# A Minibinder on a Death Domain Surface

The binder covered a mostly helical patch of a death domain-containing protein from Aquarana catesbeiana, where nonpolar side chains lay among acidic and basic ones. All structures and effects described here were computed by modelling the interface, and none was confirmed by experiment.

Target sequence: MDPTDKEQPSLGACSCVSDRLKFRSDKILTDEEWLECYNCLKEHVTPNRWKEMMRHLGLREVDIESIFLDHVNFQEARYQMFLLWRIQNGQSASMSKVFHVLDKMELRGCKENVANDLTFNGILVA

Starting binder: SEERRRLEREKDAVMREVVPIVRRMLAIFRAGDQSPAAQAELARLNARRDALLRRYRRLKARLEAQ

Folding the sequences together gives this model.
Amino acid sequence: MDPTDKEQPSLGACSCVSDRLKFRSDKILTDEEWLECYNCLKEHVTPNRWKEMMRHLGLREVDIESIFLDHVNFQEARYQMFLLWRIQNGQSASMSKVFHVLDKMELRGCKENVANDLTFNGILVA
Amino acid sequence: SEERRRLEREKDAVMREVVPIVRRMLAIFRAGDQSPAAQAELARLNARRDALLRRYRRLKARLEAQ
């Protein structure tokens, strides 16, 4: 099971919404659009996999520890992890990176669901 | 041991210094202040946080080696 070795599309996935939208996911998002991205991710990525996603995106374990030391509940902690990631990456933060990470985590279904929601909301376009 | 307890206290103190830095970073970011001054403050806070977390990791490593 080597995702890097098997990044080739499976079974005609080249025409799927998320693959097509990769060309557009590098646009600079407003804060409102970023909040919608967070809400879509929250709907599809389980709490169990959220920390893993944030680590793949570059948050260190100590970053996550610092958030929980402030005694926030997990719902707020998810949001703070996402915001800290955006702060650390500045303009380099992008949904393209998030989609790449979801692929590496074998969460392609989640990636497609998020991409579909964001397309419906007008944030991602073909 | 006494050294282990001292290292634990120092490690915890470092992380407690990080908490208000994160709070301030998030407050600036949530306010939507995109001015160059706010961006410079975020960068300064993040650099200070990063330095504290490097010290935290070194203390953790010393504790694990005991």

The binder's first helix ran from the target's Ser66, Leu69 and Asp70 across to its Leu83 and Ile87. The second faced target Val62, Asp63 and the loop residue Arg60. Each mutant was built on, and compared with, the working design, meaning the best so far.

## The two binder helices

The first mutant changed arginine 16 to tryptophan, valine 18 to serine and leucine 42 to phenylalanine, at positions that had grazed target Leu69, Ser66 and Ile87, respectively. It ranked far worse and could not be placed reliably on the target. Such light contacts did not explain the loss.

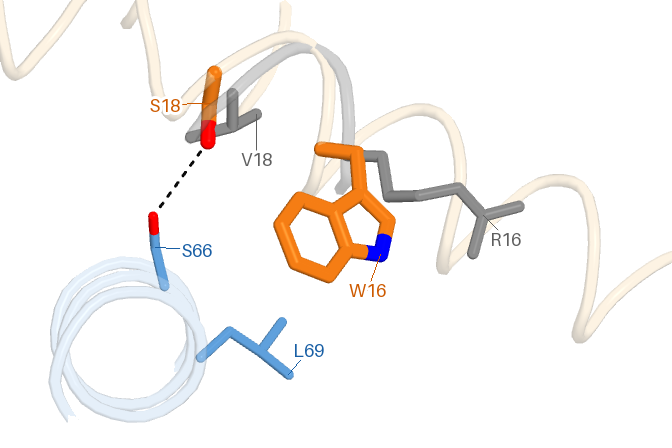
Arginine 16 to tryptophan and valine 18 to serine near target Ser66 and Leu69, with old side chains gray, new ones orange and target residues blue. These views use one predicted model apiece and draw its polar contacts as dashes; the text counts only contacts that most of the models share.

Next came leucine 26 to phenylalanine, arginine 30 to threonine and aspartate 50 to proline. Leu26 had rested on target Gln80 and Leu83, while Arg30 and Asp50 had formed salt bridges with target Glu76 and Arg60. The combination was predicted to be very harmful, leaving no dependable binding arrangement. Lost charge pairs, crowding or proline's disruption of the helix could each have contributed.

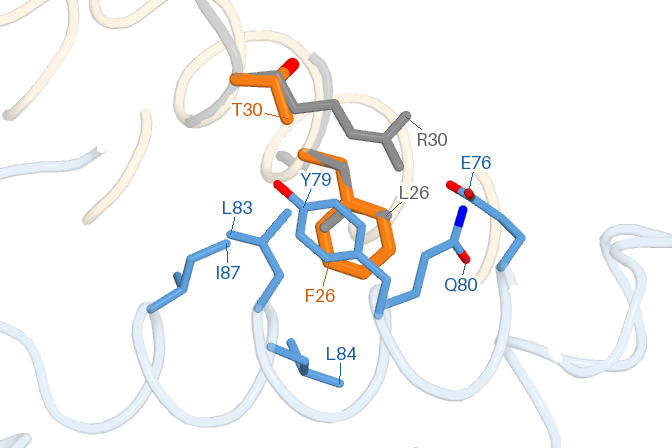
Leucine 26 to phenylalanine and arginine 30 to threonine, with target Glu76, Tyr79, Gln80 and Leu83.

Another mutant combined valine 19 to alanine, phenylalanine 29 to lysine and arginine 49 to lysine. On the target, the valine had touched Leu69 and Asp70, the phenylalanine had covered Leu83, Arg86 and Ile87, and the arginine had paired with Asp63. It ranked about the same and was not kept. The binder had moved, however, with Ala19 and Lys49 brushing target Ala126 and Phe120, so the tie said little about the original site.

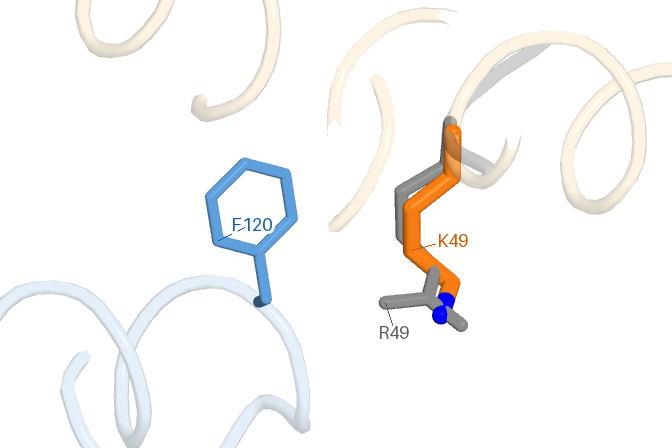
Arginine 49 to lysine near target Phe120, with the old binder overlaid on the new placement.

Leucine 26 to aspartate, alone, replaced the side chain lying against target Gln80 and Leu83. The mutant was predicted to bind far more weakly. No convincing complex emerged, probably because burying a charge in a largely nonpolar spot is costly.

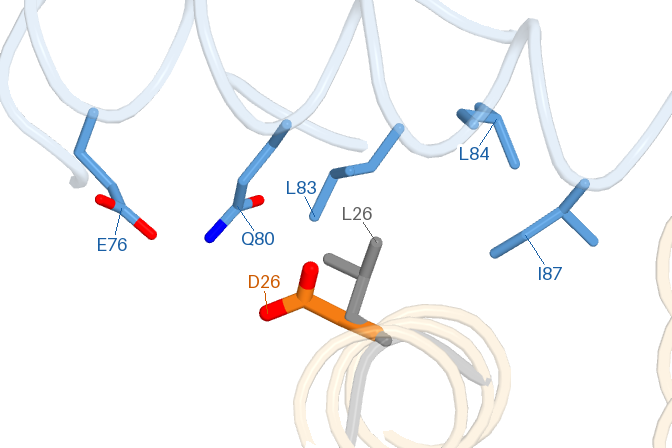
Leucine 26 to aspartate, overlaid on the earlier complex near target Gln80, Leu83 and Leu84.

## Around the target's Arg60 and Arg86

Arginine 57 to glutamate reversed a charge on the second helix that had sat close to target Arg60. This mutant ranked far better and became the working design. Glu57 formed a salt bridge with Arg60, and binder Val22 and Leu26 gained packing against target Leu84, although binder Tyr56 lost a hydrogen bond to target Glu65. Replacing repulsion with attraction probably let both helices settle more favorably.

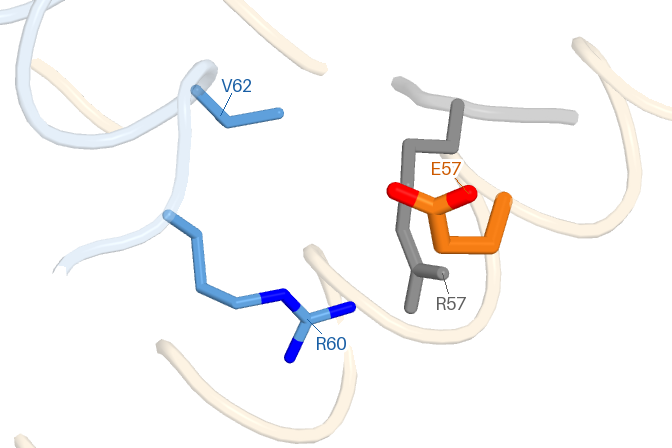
Arginine 57 to glutamate, with target Arg60 and Val62.

Phenylalanine 29 to lysine, now by itself, removed the ring covering target Leu83, Arg86 and Ile87. It ranked far lower. Lys29 still reached both nonpolar residues but brought a positive charge near Arg86, and its thin chain was probably a poor stand-in for a broad ring.

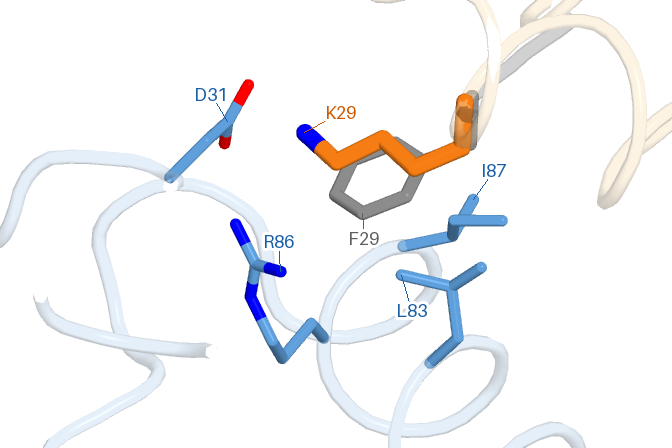
Phenylalanine 29 to lysine, with target Leu83, Arg86 and Ile87.

Alanine 47 to arginine altered a second-helix position with no lasting target contact. The substitution was predicted to be harmless, but brought no gain and was not kept. Arg47 likewise stayed clear of the target, presumably facing solvent.

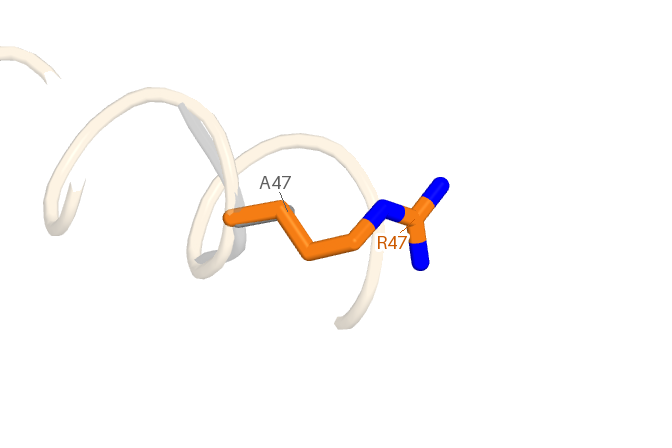
Alanine 47 to arginine, with no target residue near enough to draw.

Leucine 42 to arginine, leucine 53 to lysine and tyrosine 56 to phenylalanine came together. Leu42 had grazed target Ile87, Leu53 had lain against target Arg60 and Val62, and Tyr56 had also touched Val62. The mutant ranked far worse. The binder shifted, putting Lys53 and Phe56 on target Phe120. A lysine beside Arg60 may have disfavored the original placement, though it was not tested alone.

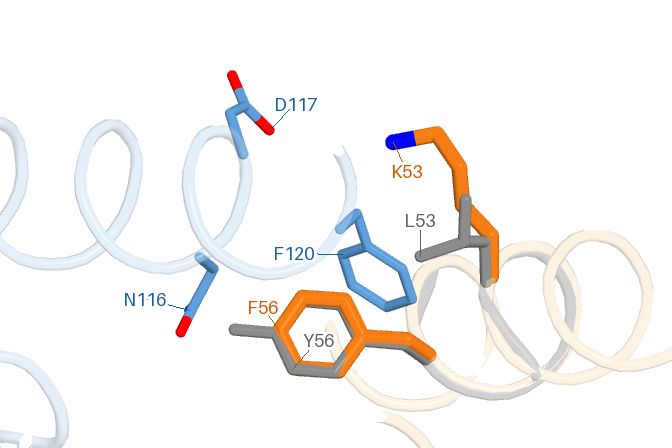
Leucine 53 to lysine and tyrosine 56 to phenylalanine near target Asn116 and Phe120, with the old binder overlaid on the new placement.

Arginine 49 to tyrosine replaced a residue that had made a salt bridge with target Asp63 and a hydrogen bond to target Gln88. The mutant was predicted to bind more weakly. Tyr49 leaned on Asp63 and hydrogen-bonded to it, while binder Met25 lost contact with target Ile87. A neutral hydroxyl apparently did not make up for the charge pair.

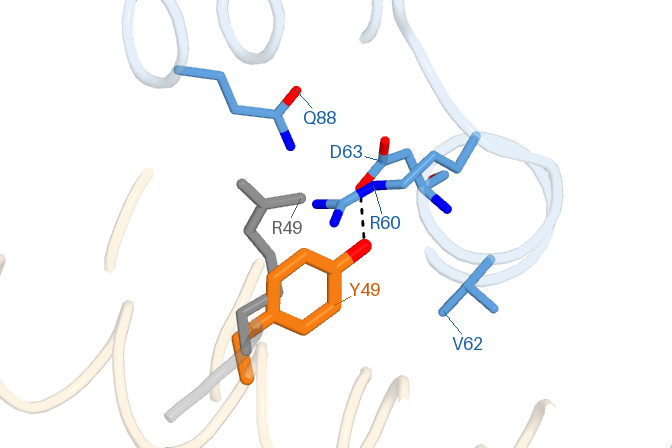
Arginine 49 to tyrosine, with target Arg60, Asp63 and Gln88.

The next mutant carried valine 19 to threonine, valine 22 to alanine and glutamate 57 to proline. Val19 had touched target Ser66, Leu69 and Asp70, Val22 had met target Leu84, and Glu57 had paired with target Arg60. It ranked far lower, and its position on the target was uncertain. Reduced nonpolar packing, the missing acid and a proline within a helix were all plausible causes.

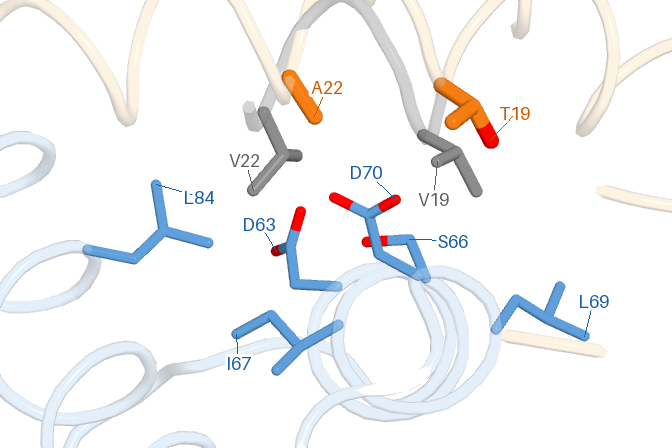
Valine 19 to threonine and valine 22 to alanine, overlaid on the earlier complex near target Ser66, Leu69, Asp70 and Leu84.

Phenylalanine 29 to glutamate put an acid where the ring had met target Leu83, Arg86 and Ile87. It was predicted to be very harmful. Glu29 kept the two nonpolar contacts and gained a salt bridge with Arg86, but also lay near target Asp31. Since either charge fared badly in this placement, the ring's nonpolar bulk was probably what mattered.

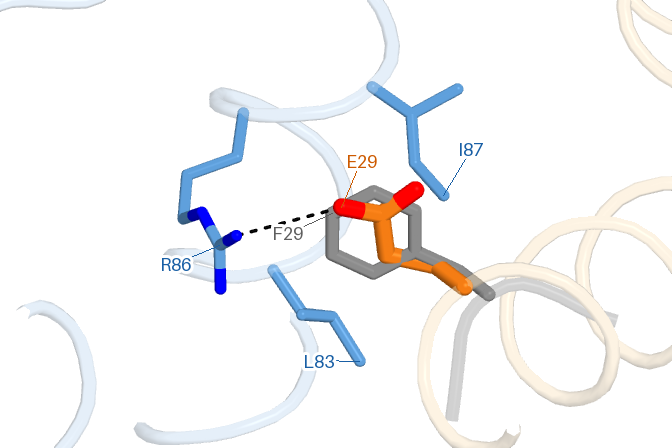
Phenylalanine 29 to glutamate, with target Leu83, Arg86 and Ile87.

## The target helix from Val62 to Asp70

Valine 18 to tyrosine, leucine 42 to isoleucine and tyrosine 56 to methionine were made together. Val18 had by then rested on target Val62 and Ser66, Leu42 had brushed target Ile87, and Tyr56 had touched Val62. The mutant ranked higher, and all three substitutions entered the working design. Tyr18 added packing and a hydrogen bond to target Asp63, Ile42 and Met56 kept their predecessors' contacts, and binder Val22 lost target Leu84. Tyr18 offered a possible explanation, but its share could not be separated.

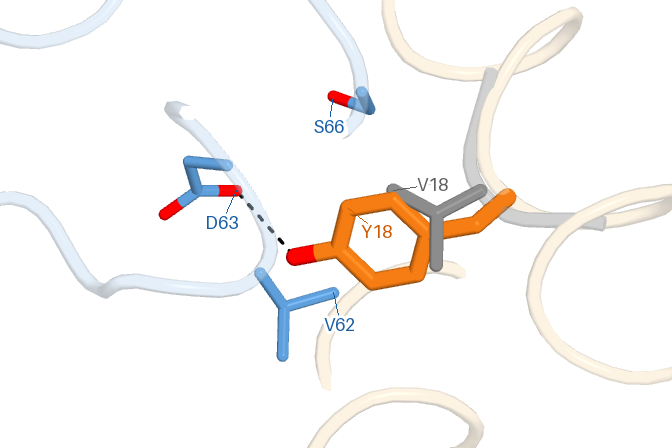
Valine 18 to tyrosine, with target Val62, Asp63 and Ser66.

Arginine 23 to leucine replaced the salt-bridge partner of target Asp70. This mutant ranked worse. Leu23 still touched Asp70 but could not balance its charge, which probably accounted for the drop. Other contacts shifted both ways: binder Val22 gained packing, while Met15, Tyr18 and Val19 on the same helix lost some.

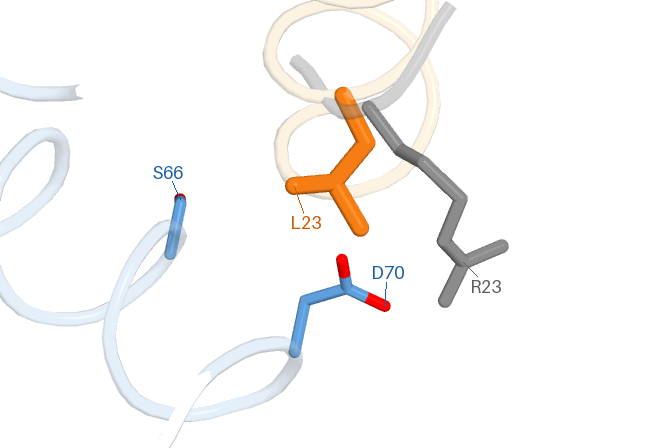
Arginine 23 to leucine, with target Ser66 and Asp70.

## The target helix from Glu76 to Gln88

Leucine 26 to glycine, phenylalanine 29 to glutamate and arginine 49 to glycine followed. Leu26 and Phe29 had covered the patch around target Leu83, and Arg49 had paired with target Asp63. The mutant was predicted to bind far more weakly and found no clear seat. Lost side-chain contacts and glycine's tendency to loosen helices may both have played a part.

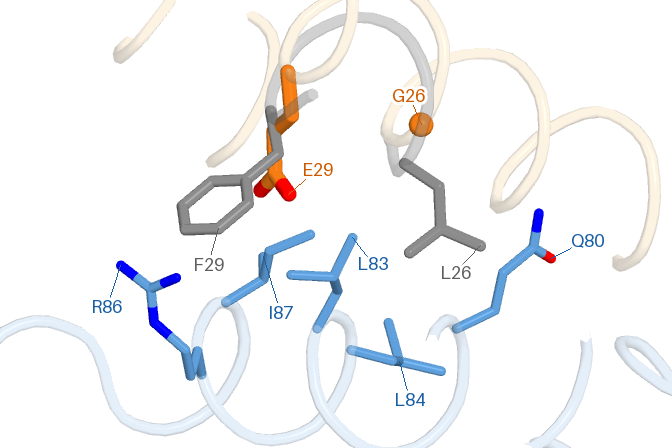
Leucine 26 to glycine and phenylalanine 29 to glutamate, overlaid on the earlier complex near target Leu83, Leu84, Arg86 and Ile87.

Another mutant joined arginine 23 to isoleucine, methionine 25 to glycine and leucine 26 to tryptophan. Arg23 had paired with target Asp70, Met25 had touched target Ile87, and Leu26 had nestled among target Gln80, Leu83 and Leu84. It ranked far lower, with no trustworthy placement. Tryptophan may have been too large, though the lost salt bridge and methionine confounded that reading.

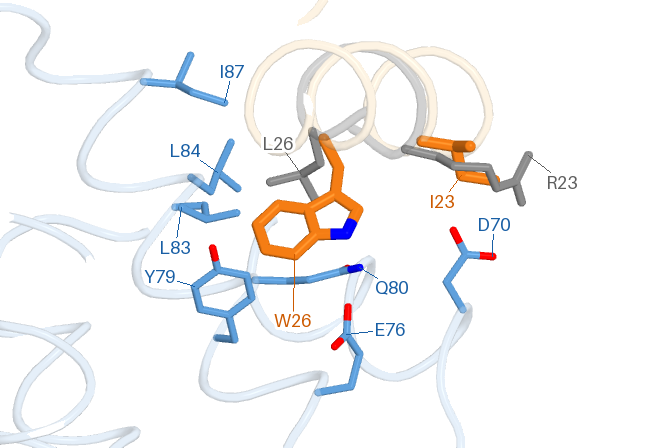
Leucine 26 to tryptophan and arginine 23 to isoleucine, overlaid on the earlier complex near target Asp70, Gln80, Leu83 and Leu84.

Methionine 25 to phenylalanine, arginine 30 to tyrosine and arginine 49 to histidine exchanged flexible chains for rings. Met25 had met target Ile87, Arg30 had reached across target Tyr79 and Leu83 to Glu76, and Arg49 had engaged target Asp63. Together they were predicted to be very harmful. The complex was poorly defined, perhaps because rings fitted badly or could not replace the salt bridges.

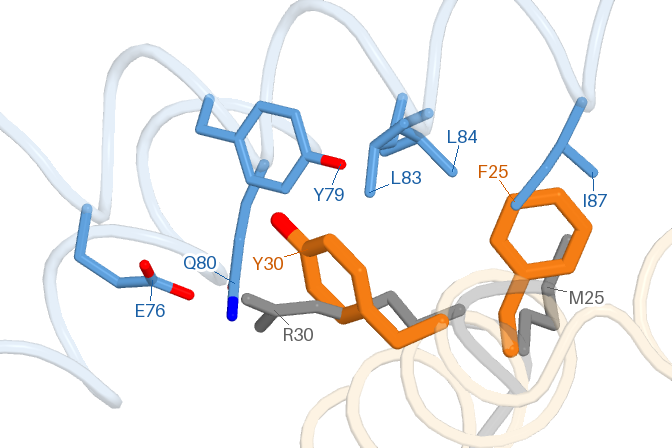
Arginine 30 to tyrosine and methionine 25 to phenylalanine, overlaid on the earlier complex near target Glu76, Tyr79, Leu83 and Ile87.

## Along the binder's second helix

Leucine 53 to aspartate changed a residue lying against target Arg60 and Val62. The substitution was predicted to be helpful and joined the working design. Asp53 kept both contacts and added a salt bridge to Arg60. Binder Asp50 regained its own bridge to that arginine, while binder Glu57 gave its bridge up and binder Arg49 again lay near the like charge. An acid able both to pack and to pair probably suited this spot better than leucine.

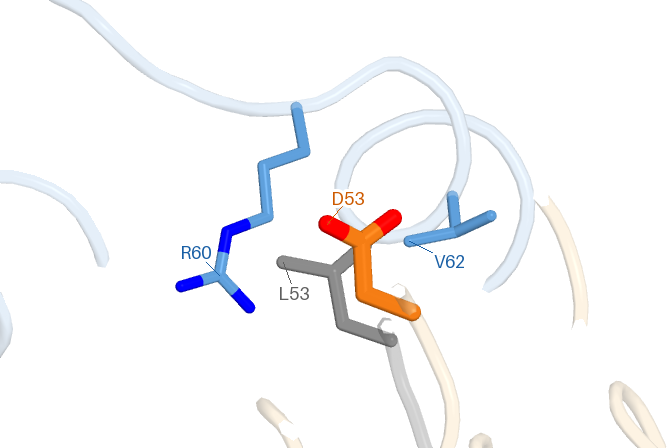
Leucine 53 to aspartate, with target Arg60 and Val62.

Isoleucine 42 to threonine altered a residue that had only skimmed target Ile87. The mutant ranked about level and was not adopted. Thr42 made the same faint contact, suggesting a peripheral position, although binder Met25 slipped off Ile87.

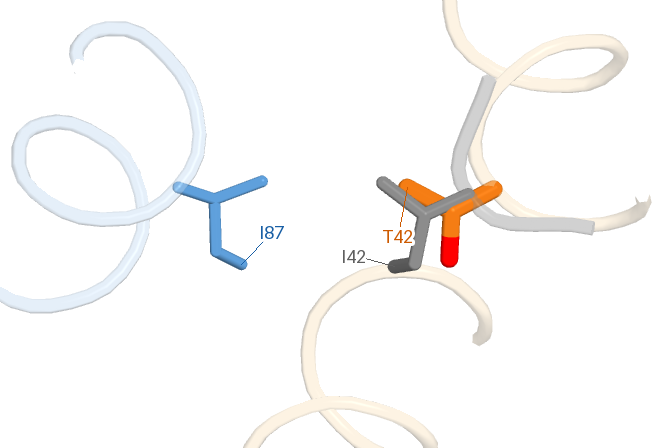
Isoleucine 42 to threonine, with target Ile87.

## The whole interface

The best design ranked far better than the start, with a confidently predicted interface. It carried valine 18 to tyrosine, leucine 42 to isoleucine, leucine 53 to aspartate, tyrosine 56 to methionine and arginine 57 to glutamate.

Final binder: SEERRRLEREKDAVMREYVPIVRRMLAIFRAGDQSPAAQAEIARLNARRDALDRRMERLKARLEAQ

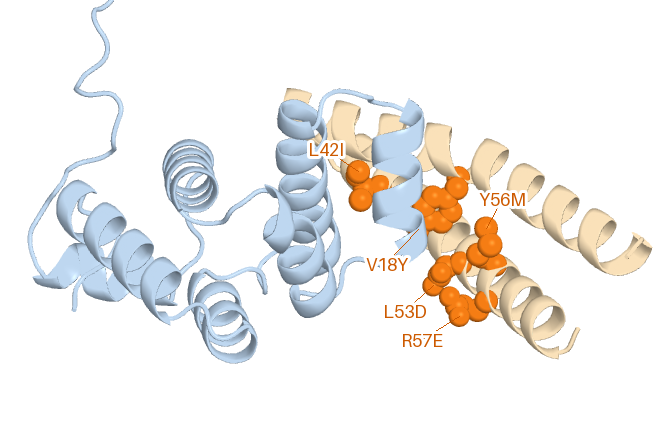
The final complex, with the target pale blue, the binder pale orange and side chains differing from the start as orange spheres.

The predictions favored a nonpolar center, with binder Leu26 and Phe29, flanked by Val22 and Met25, covering target Leu83, Leu84 and Ile87. Binder Met15, Tyr18, Val19 and Met56 covered the stretch from target Val62 to Asp70. Around this packing they favored complementary charges: arginines at binder positions 23, 30 and 49 facing target Asp70, Glu76 and Asp63, and acids at 50, 53 and 57 near target Arg60. Single substitutions supported the choices at 23, 26, 29, 49, 53 and 57, whereas the others rested on contacts and combined changes.

The predictions disfavored aspartate at binder position 26, either charge at 29, neutral replacements for Arg23 or Arg49, and added positive charge near target Arg60. Less certainly, since neither was tried alone, they also weighed against proline and glycine in the binding helices.